A methionine exposed on a helix of the target, a Parvularcula protein containing a co-chaperone DjlA N-terminal domain, offers a flexible, oily surface for a 68-residue minibinder to gather around. All structures and binding outcomes here come from a model; none was measured.

Target sequence: MLHWLTDTHFKGDPSDRPGPVSPEVAAAALLIEAAHRDSNYTEIERDLATSAIMKMFRKDNAEAVALRREAEAAQASAPYMMRYMTAARDLDPDTKEKFITQLWCVIDSDREETVAESMLVSSVIDVLGISRERARSLRPALPRGEG

Starting binder: MSEKKKEIIKLAKEVEKKVEEKGDPDEMKAFMYVLGMVEEVLTFDDVDDEDEEMVIRMLKKQLARLNQ

Co-folded model of the target and the binder:
């Protein structure tokens, strides 16, 4: 996997870089990524992402599904995670905090938090400039059990 | 190549080694998130210094966890 790094070959062409993505599409893409379960992305995961979008952006179901589908298309054509992280910086401060809460909700909707999910959250809070302590306070209390 | 890009490559190789030694699929998935960003930084020449620093911080965080 990393063998090409030892050869210092870099294949990208700056002229082929995908265009910018809106902060809303970027946040939705990150929620979709958080909703993945061991390469599974089913109706359950889509519903989690849709619900999170509705809550953080005050969208009805149809609007949230449309945004989710736009984000899915963006990921399919340009799976560049830093692109989404940096675009999410342009969210307003209140929306950034709602995003962190919804990211926690998506991660906590299932079993144990994985290392990959922890890294994703940690990366997002770093990029958005939210302290670890504040991000922790934005995490909703869980029901008893893994629920 | 910039100083930050050289540091990114060095850190990515160190993290890769520790992830492979540990053999944990969860740590590998976490590394794949950061590796995608490493590839983006090394591929495109319009990545600014702050984004390069972000990638360095992410690599250092993962490395610190793997060394516990």
């Amino acid at each position: 996997m990393l063998h090409w790094l030892t050869d210092t070959h870099f294949k990208g062409d700056p002229s082929d870089r995908p265009g910018p993505v809106s902060p809303e599409v970027a946040a939705a893409a990150l929620l979709i990524e958080a909703a993945h379960r061991d390469s599974n992305y089913t109706e359950i995961e889509r519903d989690l992402a849709t619900s999170a979008i509705m809550k953080m952006f005050r969208k009805d179901n149809a609007e949230a599904v449309a945004l989710r589908r736009e984000a899915e298309a963006a990921q399919a054509s340009a799976p560049y995670m830093m692109r989404y992280m940096t675009a999410a910086r342009d969210l307003d401060p209140d929306t950034k905090e709602k995003f962190i809460t919804q990211l926690w909700c998506v991660i906590d909707s299932d079993r144990e938090e994985t290392v990959a999910e922890s890294m994703l959250v940690s990366s997002v809070i770093d990029v958005l400039g939210i302290s670890r302590e504040r991000a922790r306070s934005l995490r909703p209390a869980l029901p008893r059990g893994e629920g | 190549m910039s100083e930050k890009k050289k540091e990114i490559i060095k850190l990515a190789k160190e993290v890769e080694k520790k992830v492979e030694e540990k053999g944990d699929p969860d740590e590998m998935k976490a590394f794949m998130y950061v590796l995608g960003m490493v590839e983006e930084v090394l591929t495109f020449d319009d990545v600014d210094d702050e984004d390069e620093e972000m990638v360095i911080r992410m690599l250092k965080k993962q490395l610190a966890r793997l060394n516990q």

That methionine is target M82. The binder's second and third helices reach both it and the target helix running from V115 to V127.

## Mutant 1

What does A30→Q + F44→A do to the starting binder?

Result: Predicted binding is greatly reduced, and no reliable pose emerges. Binder A30 sits against target V115, A116 and M119, where glutamine may not fit. Alanine at 44 also removes a ring that lies on target P14 and R17, so either mutation could be responsible.

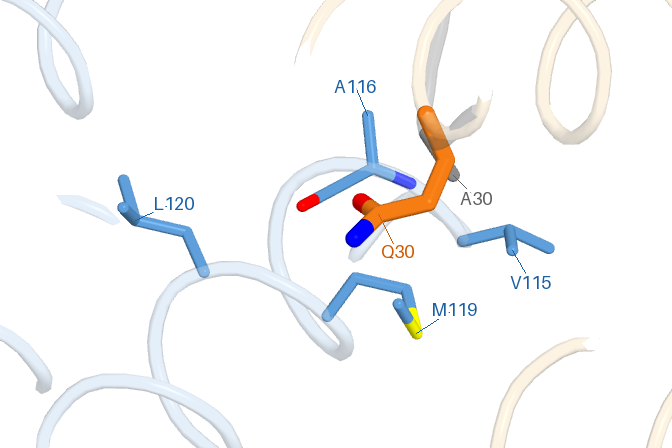
A30→Q laid onto the earlier pose near target V115, A116 and M119, with the old side chain gray, the new orange and target residues blue. In every panel, a dashed line is a polar contact in that particular model; the description keeps to bonds found in a majority of the models.

## Mutant 2

How does T43→A + V47→Y fare?

Result: Predicted affinity is higher, and this becomes the best design so far. In the binder's loop, Y47 keeps valine's contact with target M82 and extends to T86, while A43 only grazes the target. Binder E40 gains a hydrogen bond to the target M81 backbone. The ring's longer reach plausibly helps, though neither mutation is tested alone.

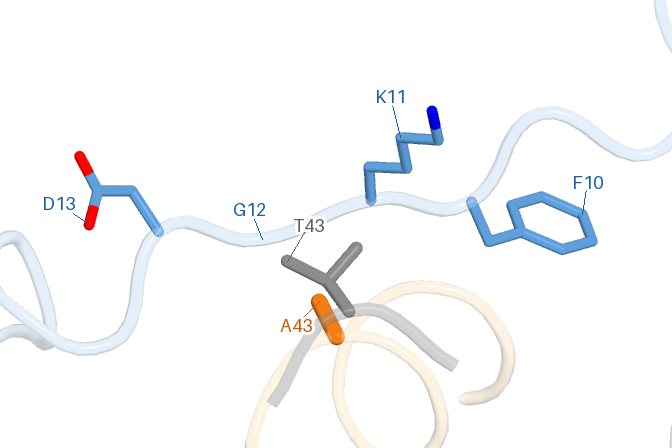
T43→A beside target K11 and G12.

## Mutant 3

What follows from F31→W + L35→F + D46→A?

Result: Predicted binding is unchanged, so none is kept. The larger side chains on binder helix 2 swap partners, position 31 from target L2 to M1 and position 35 from W4 to L5. A46 gives up a salt bridge to target R17, which is either dispensable or offset.

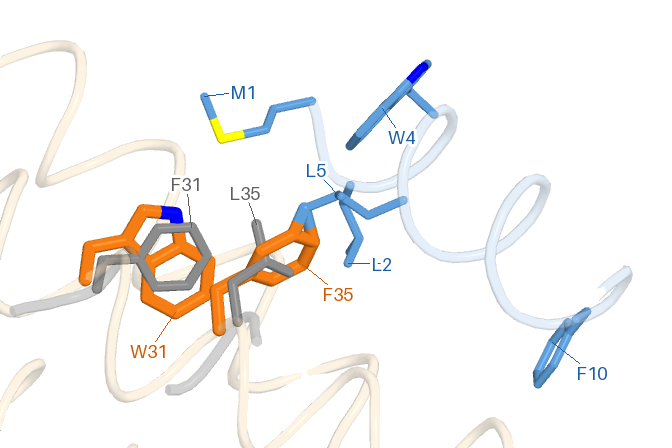
L35→F and F31→W near target M1, L2, W4 and L5.

## Mutant 4

What is the effect of A30→L + E39→I + Y47→H?

Result: The modelled interaction gets far weaker, with no dependable pose. Leucine, though hydrophobic, may be too bulky against target V115, A116 and M119. The mutant also replaces binder residues touching target F10, M82 and T86, so crowding is only one explanation.

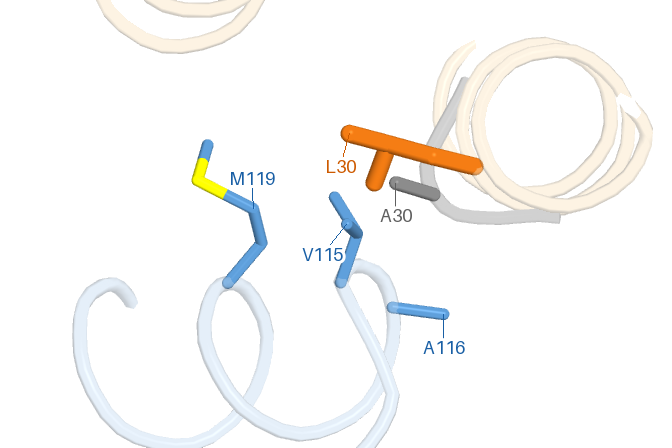
A30→L by target V115, A116 and M119.

## Mutant 5

How about E16→K + A30→G + Y47→F?

Result: Predicted affinity is lower. Binder G30 scarcely reaches alanine's three partners, F47 keeps target M82 but loses T86, and K16 leaves target L2. Glycine also tends to loosen helices. Thinner packing probably contributes, though the cost cannot be divided among the three.

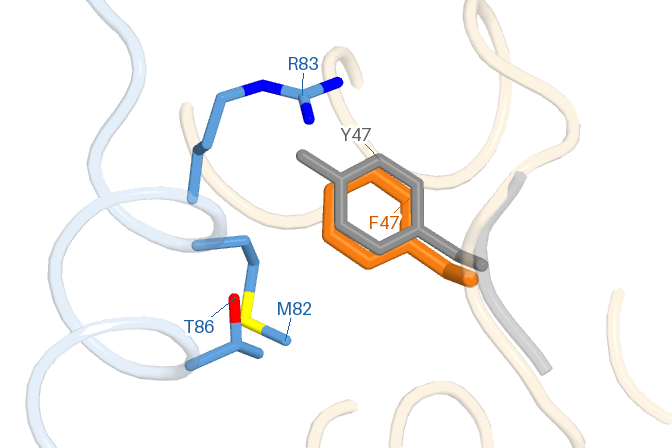
Y47→F near target M82, R83 and T86.

## Mutant 6

What happens with E16→R + Y33→E?

Result: The predicted effect is neutral, and the pair is set aside. Binder Y33 hydrogen-bonds to target E33 and rests on M81, A116 and L120; glutamate trades all this for a nearby like charge. New hydrogen bonds, from binder R16 to the target L5 backbone and from binder Y47 to target R17, may compensate.

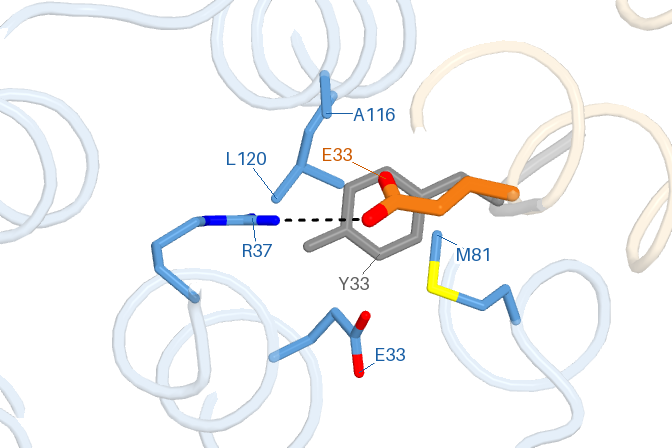
Y33→E facing target E33, M81, A116 and L120.

## Mutant 7

What does K13→E + M54→I bring?

Result: Predicted binding is improved, making this the best design so far. On binder helix 1, E13 settles against target L2, where lysine only brushed L5 and T6. On helix 3, I54 keeps target D126 and V127 but leaves M82. Binder E39 and K61 gain hydrogen bonds to target H9 and S122. The stiffer isoleucine may seat the helix better, but the credit is shared.

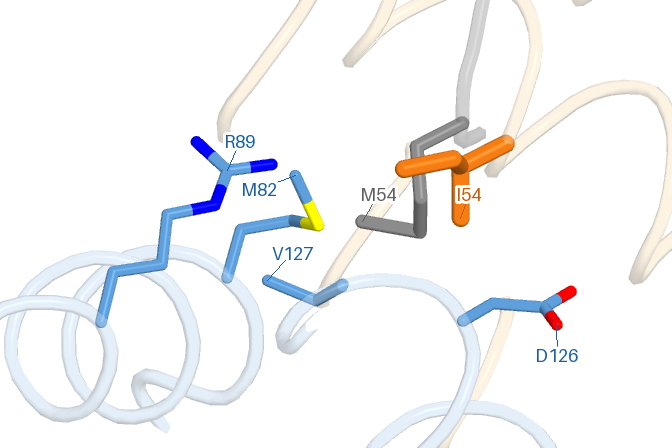
M54→I among target M82, D126 and V127.

## Mutant 8

Where does E16→K + E39→Q + D46→E lead?

Result: Predicted affinity stays about level, and nothing is adopted. The longer binder E46 forms a salt bridge with target R17, but K16 loses target L2, and Q39 trades a hydrogen bond to target H9 for contact with F10. Gains and losses may cancel.

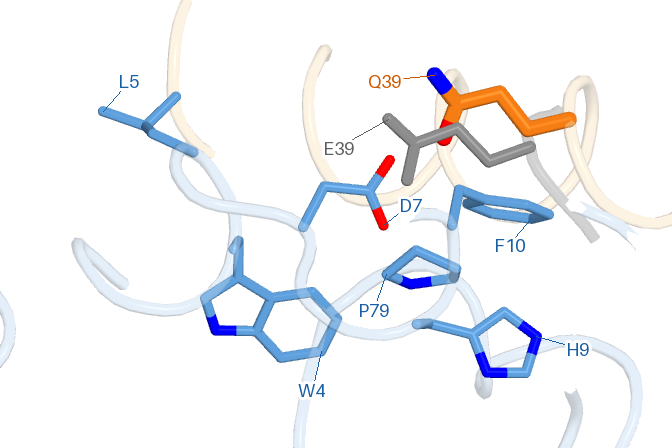
E39→Q near target L5, H9 and F10.

## Mutant 9

What comes of F44→Y + R57→K?

Result: Predicted binding is essentially unchanged, so neither is retained. Binder Y44 still lies on target R17, though no longer on P18. K57 preserves the salt bridge to target D126 while approaching the positive R132. Both mutations conserve the main chemistry, which may explain the tie.

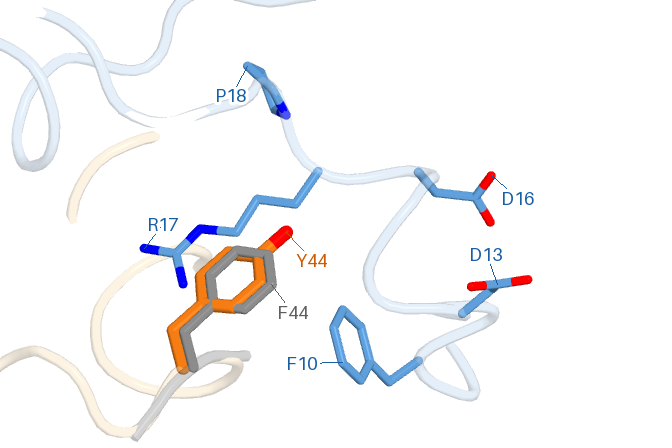
F44→Y beside target R17 and P18.

## Mutant 10

How does the binder respond to D26→Y + Y47→S + R65→L?

Result: The predicted effect is strongly negative. Binder D26 hydrogen-bonds to the backbone of target V115 and A116, as suits an acid capping the start of a helix; tyrosine loses both bonds. S47 surrenders target M82, T86 and a backbone hydrogen bond to R83, and L65 leaves V115. Disturbing two separate patches probably explains the size of the drop.

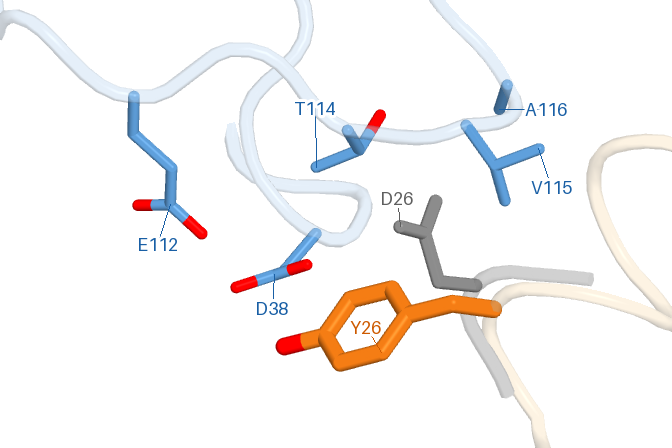
D26→Y by target T114, V115 and A116.

## Mutant 11

What does A12→K + E27→W + D51→N do?

Result: The modelled interaction gets weaker. Binder N51 still touches target M82 but, being uncharged, loses the salt bridge to R89. W27 adds packing on target V115, and K12 finds no lasting partner. The missing charge pair is a likely cause, although packing elsewhere loosens too.

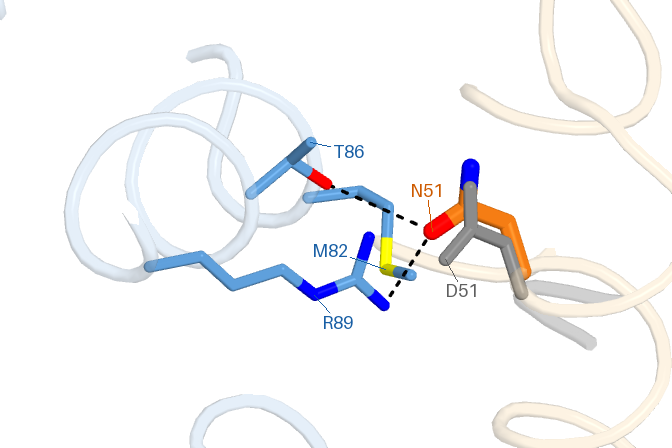
D51→N near target M82 and R89.

## Mutant 12

What is the outcome of E16→R + D46→E + K61→R?

Result: Predicted affinity is higher, and all three enter the best design so far. Binder E46 pairs with target R17, while R16 has no steady contact. R61 exchanges a hydrogen bond to target S122 for a salt bridge to D126, taking over from binder R57 despite nearby target R132. The first two mutations appeared earlier in neutral mutants, which points to R61 without isolating it.

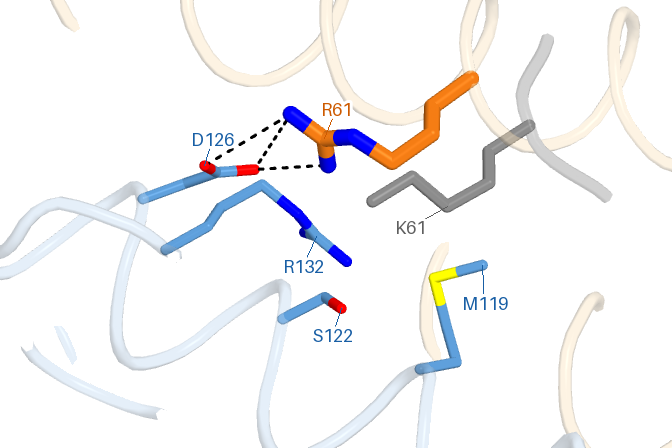
K61→R among target S122, D126 and R132.

## Mutant 13

How does D26→N + E39→Q compare?

Result: Predicted binding is reduced. Binder N26 resembles aspartate in shape yet loses both backbone hydrogen bonds to target V115 and A116. Q39 shifts from target T8 to a backbone hydrogen bond with L5. Since Q39 also occurred in a neutral mutant, the lost charge at 26 is the likelier cause.

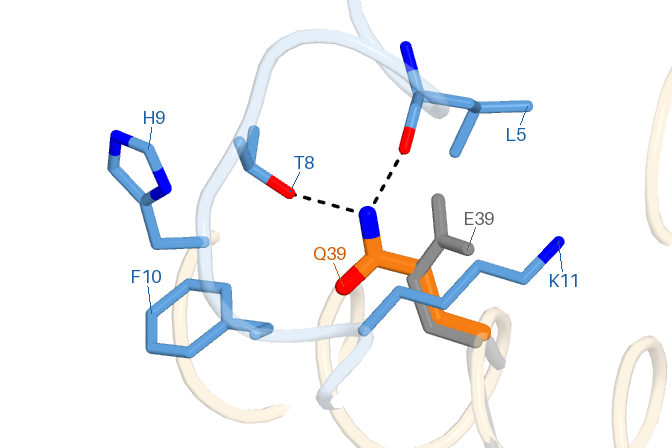
E39→Q near target L5 and T8.

## Mutant 14

What about A30→G + E46→M + M58→E?

Result: Predicted affinity is lower. Binder E58 replaces packing on target S123 with hydrogen bonds to S122 and S123, but brings an acid near D126. M46 touches target R17 without a salt bridge. G30 again makes little contact, and binder D26 and K29 slip from target A116. Any of these could contribute.

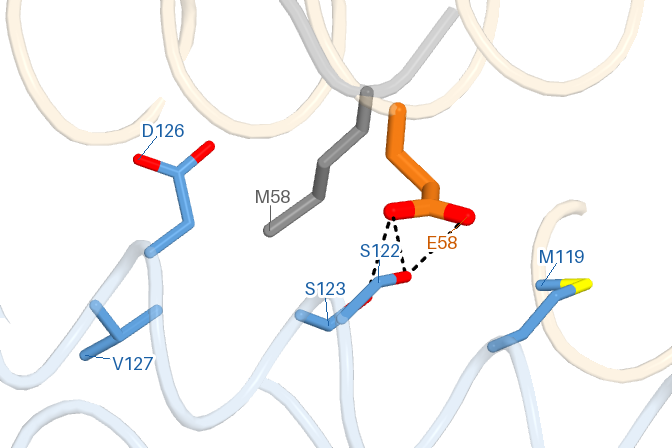
M58→E beside target S122, S123 and D126.

## Mutant 15

What happens with K29→E + Y33→L?

Result: The predicted effect is negative. Binder L33 touches target M119 and L120 but cannot hydrogen-bond to target E33. Binder E29 stays on target A116, while neighboring D26 loses both backbone hydrogen bonds. Y33 was replaced without net cost in mutant 6, so suspicion leans toward E29.

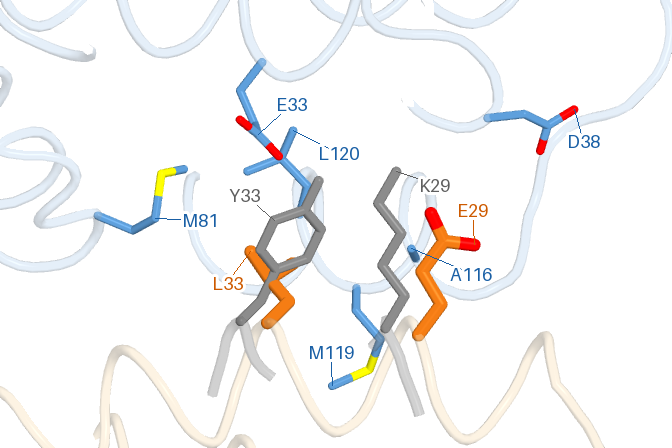
Y33→L and K29→E near target E33, D38, A116 and L120.

## Mutant 16

How does K29→E + A30→G perform?

Result: The modelled interaction gets weaker. Binder E29 keeps target A116, but G30 only skims V115, A116 and M119. Binder D26 loses target T114 and its hydrogen bond to A116. Both mutations may unsettle this end of helix 2.

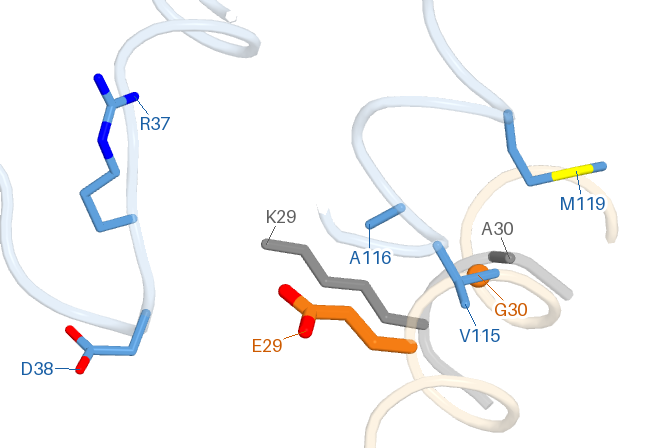
A30→G and K29→E by target D38, V115, A116 and M119.

## Mutant 17

What follows from E3→P + K29→E?

Result: Predicted binding is reduced. Binder position 3 has no stable target contact before or after. E29 still touches target A116, yet binder D26 again loses both backbone hydrogen bonds. Repulsion between E29 and binder D26 or target D38 could explain all three E29 mutants, though proline may also disturb helix 1.

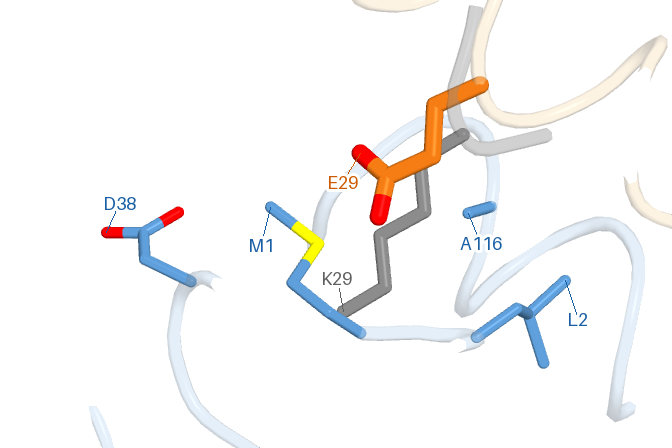
K29→E near target D38 and A116.

## What this target wants

The best design overall is mutant 12, carrying K13→E + E16→R + T43→A + D46→E + V47→Y + M54→I + K61→R. Its predicted affinity is much higher than the starting binder's, and its modelled interface is confident.

Final binder: MSEKKKEIIKLAEEVRKKVEEKGDPDEMKAFMYVLGMVEEVLAFDEYDDEDEEIVIRMLKRQLARLNQ

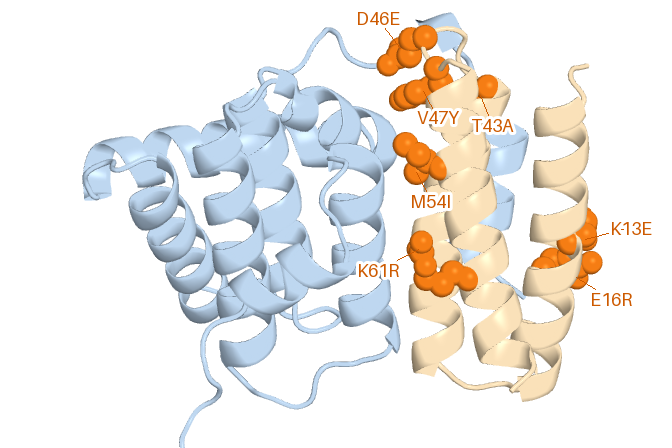
The final complex, with the target pale blue, the binder pale orange and side chains that differ from the start as orange spheres.

Because mutations came in groups, these preferences are inferences. At the start of the target's V115 helix, the predictions favor binder aspartate at 26 for backbone hydrogen bonds, lysine at 29 and a snug alanine at 30.

Around target M82, they favor hydrophobic packing from binder M37, V41 and V55, and a tyrosine at 47 that also reaches T86. Binder E40 holds the adjacent target backbone, while Y33, I54 and M58 cover target L120, V127 and S123. Charges complete the rim: binder D51 with target R89, R61 with D126 and, less critically, E46 with R17.

The predictions disfavor glycine or bulky residues at binder position 30, glutamate at 29, and removing the acid at 26 or 51. Every mutant replacing Y47 also fares worse, though always alongside another suspect mutation.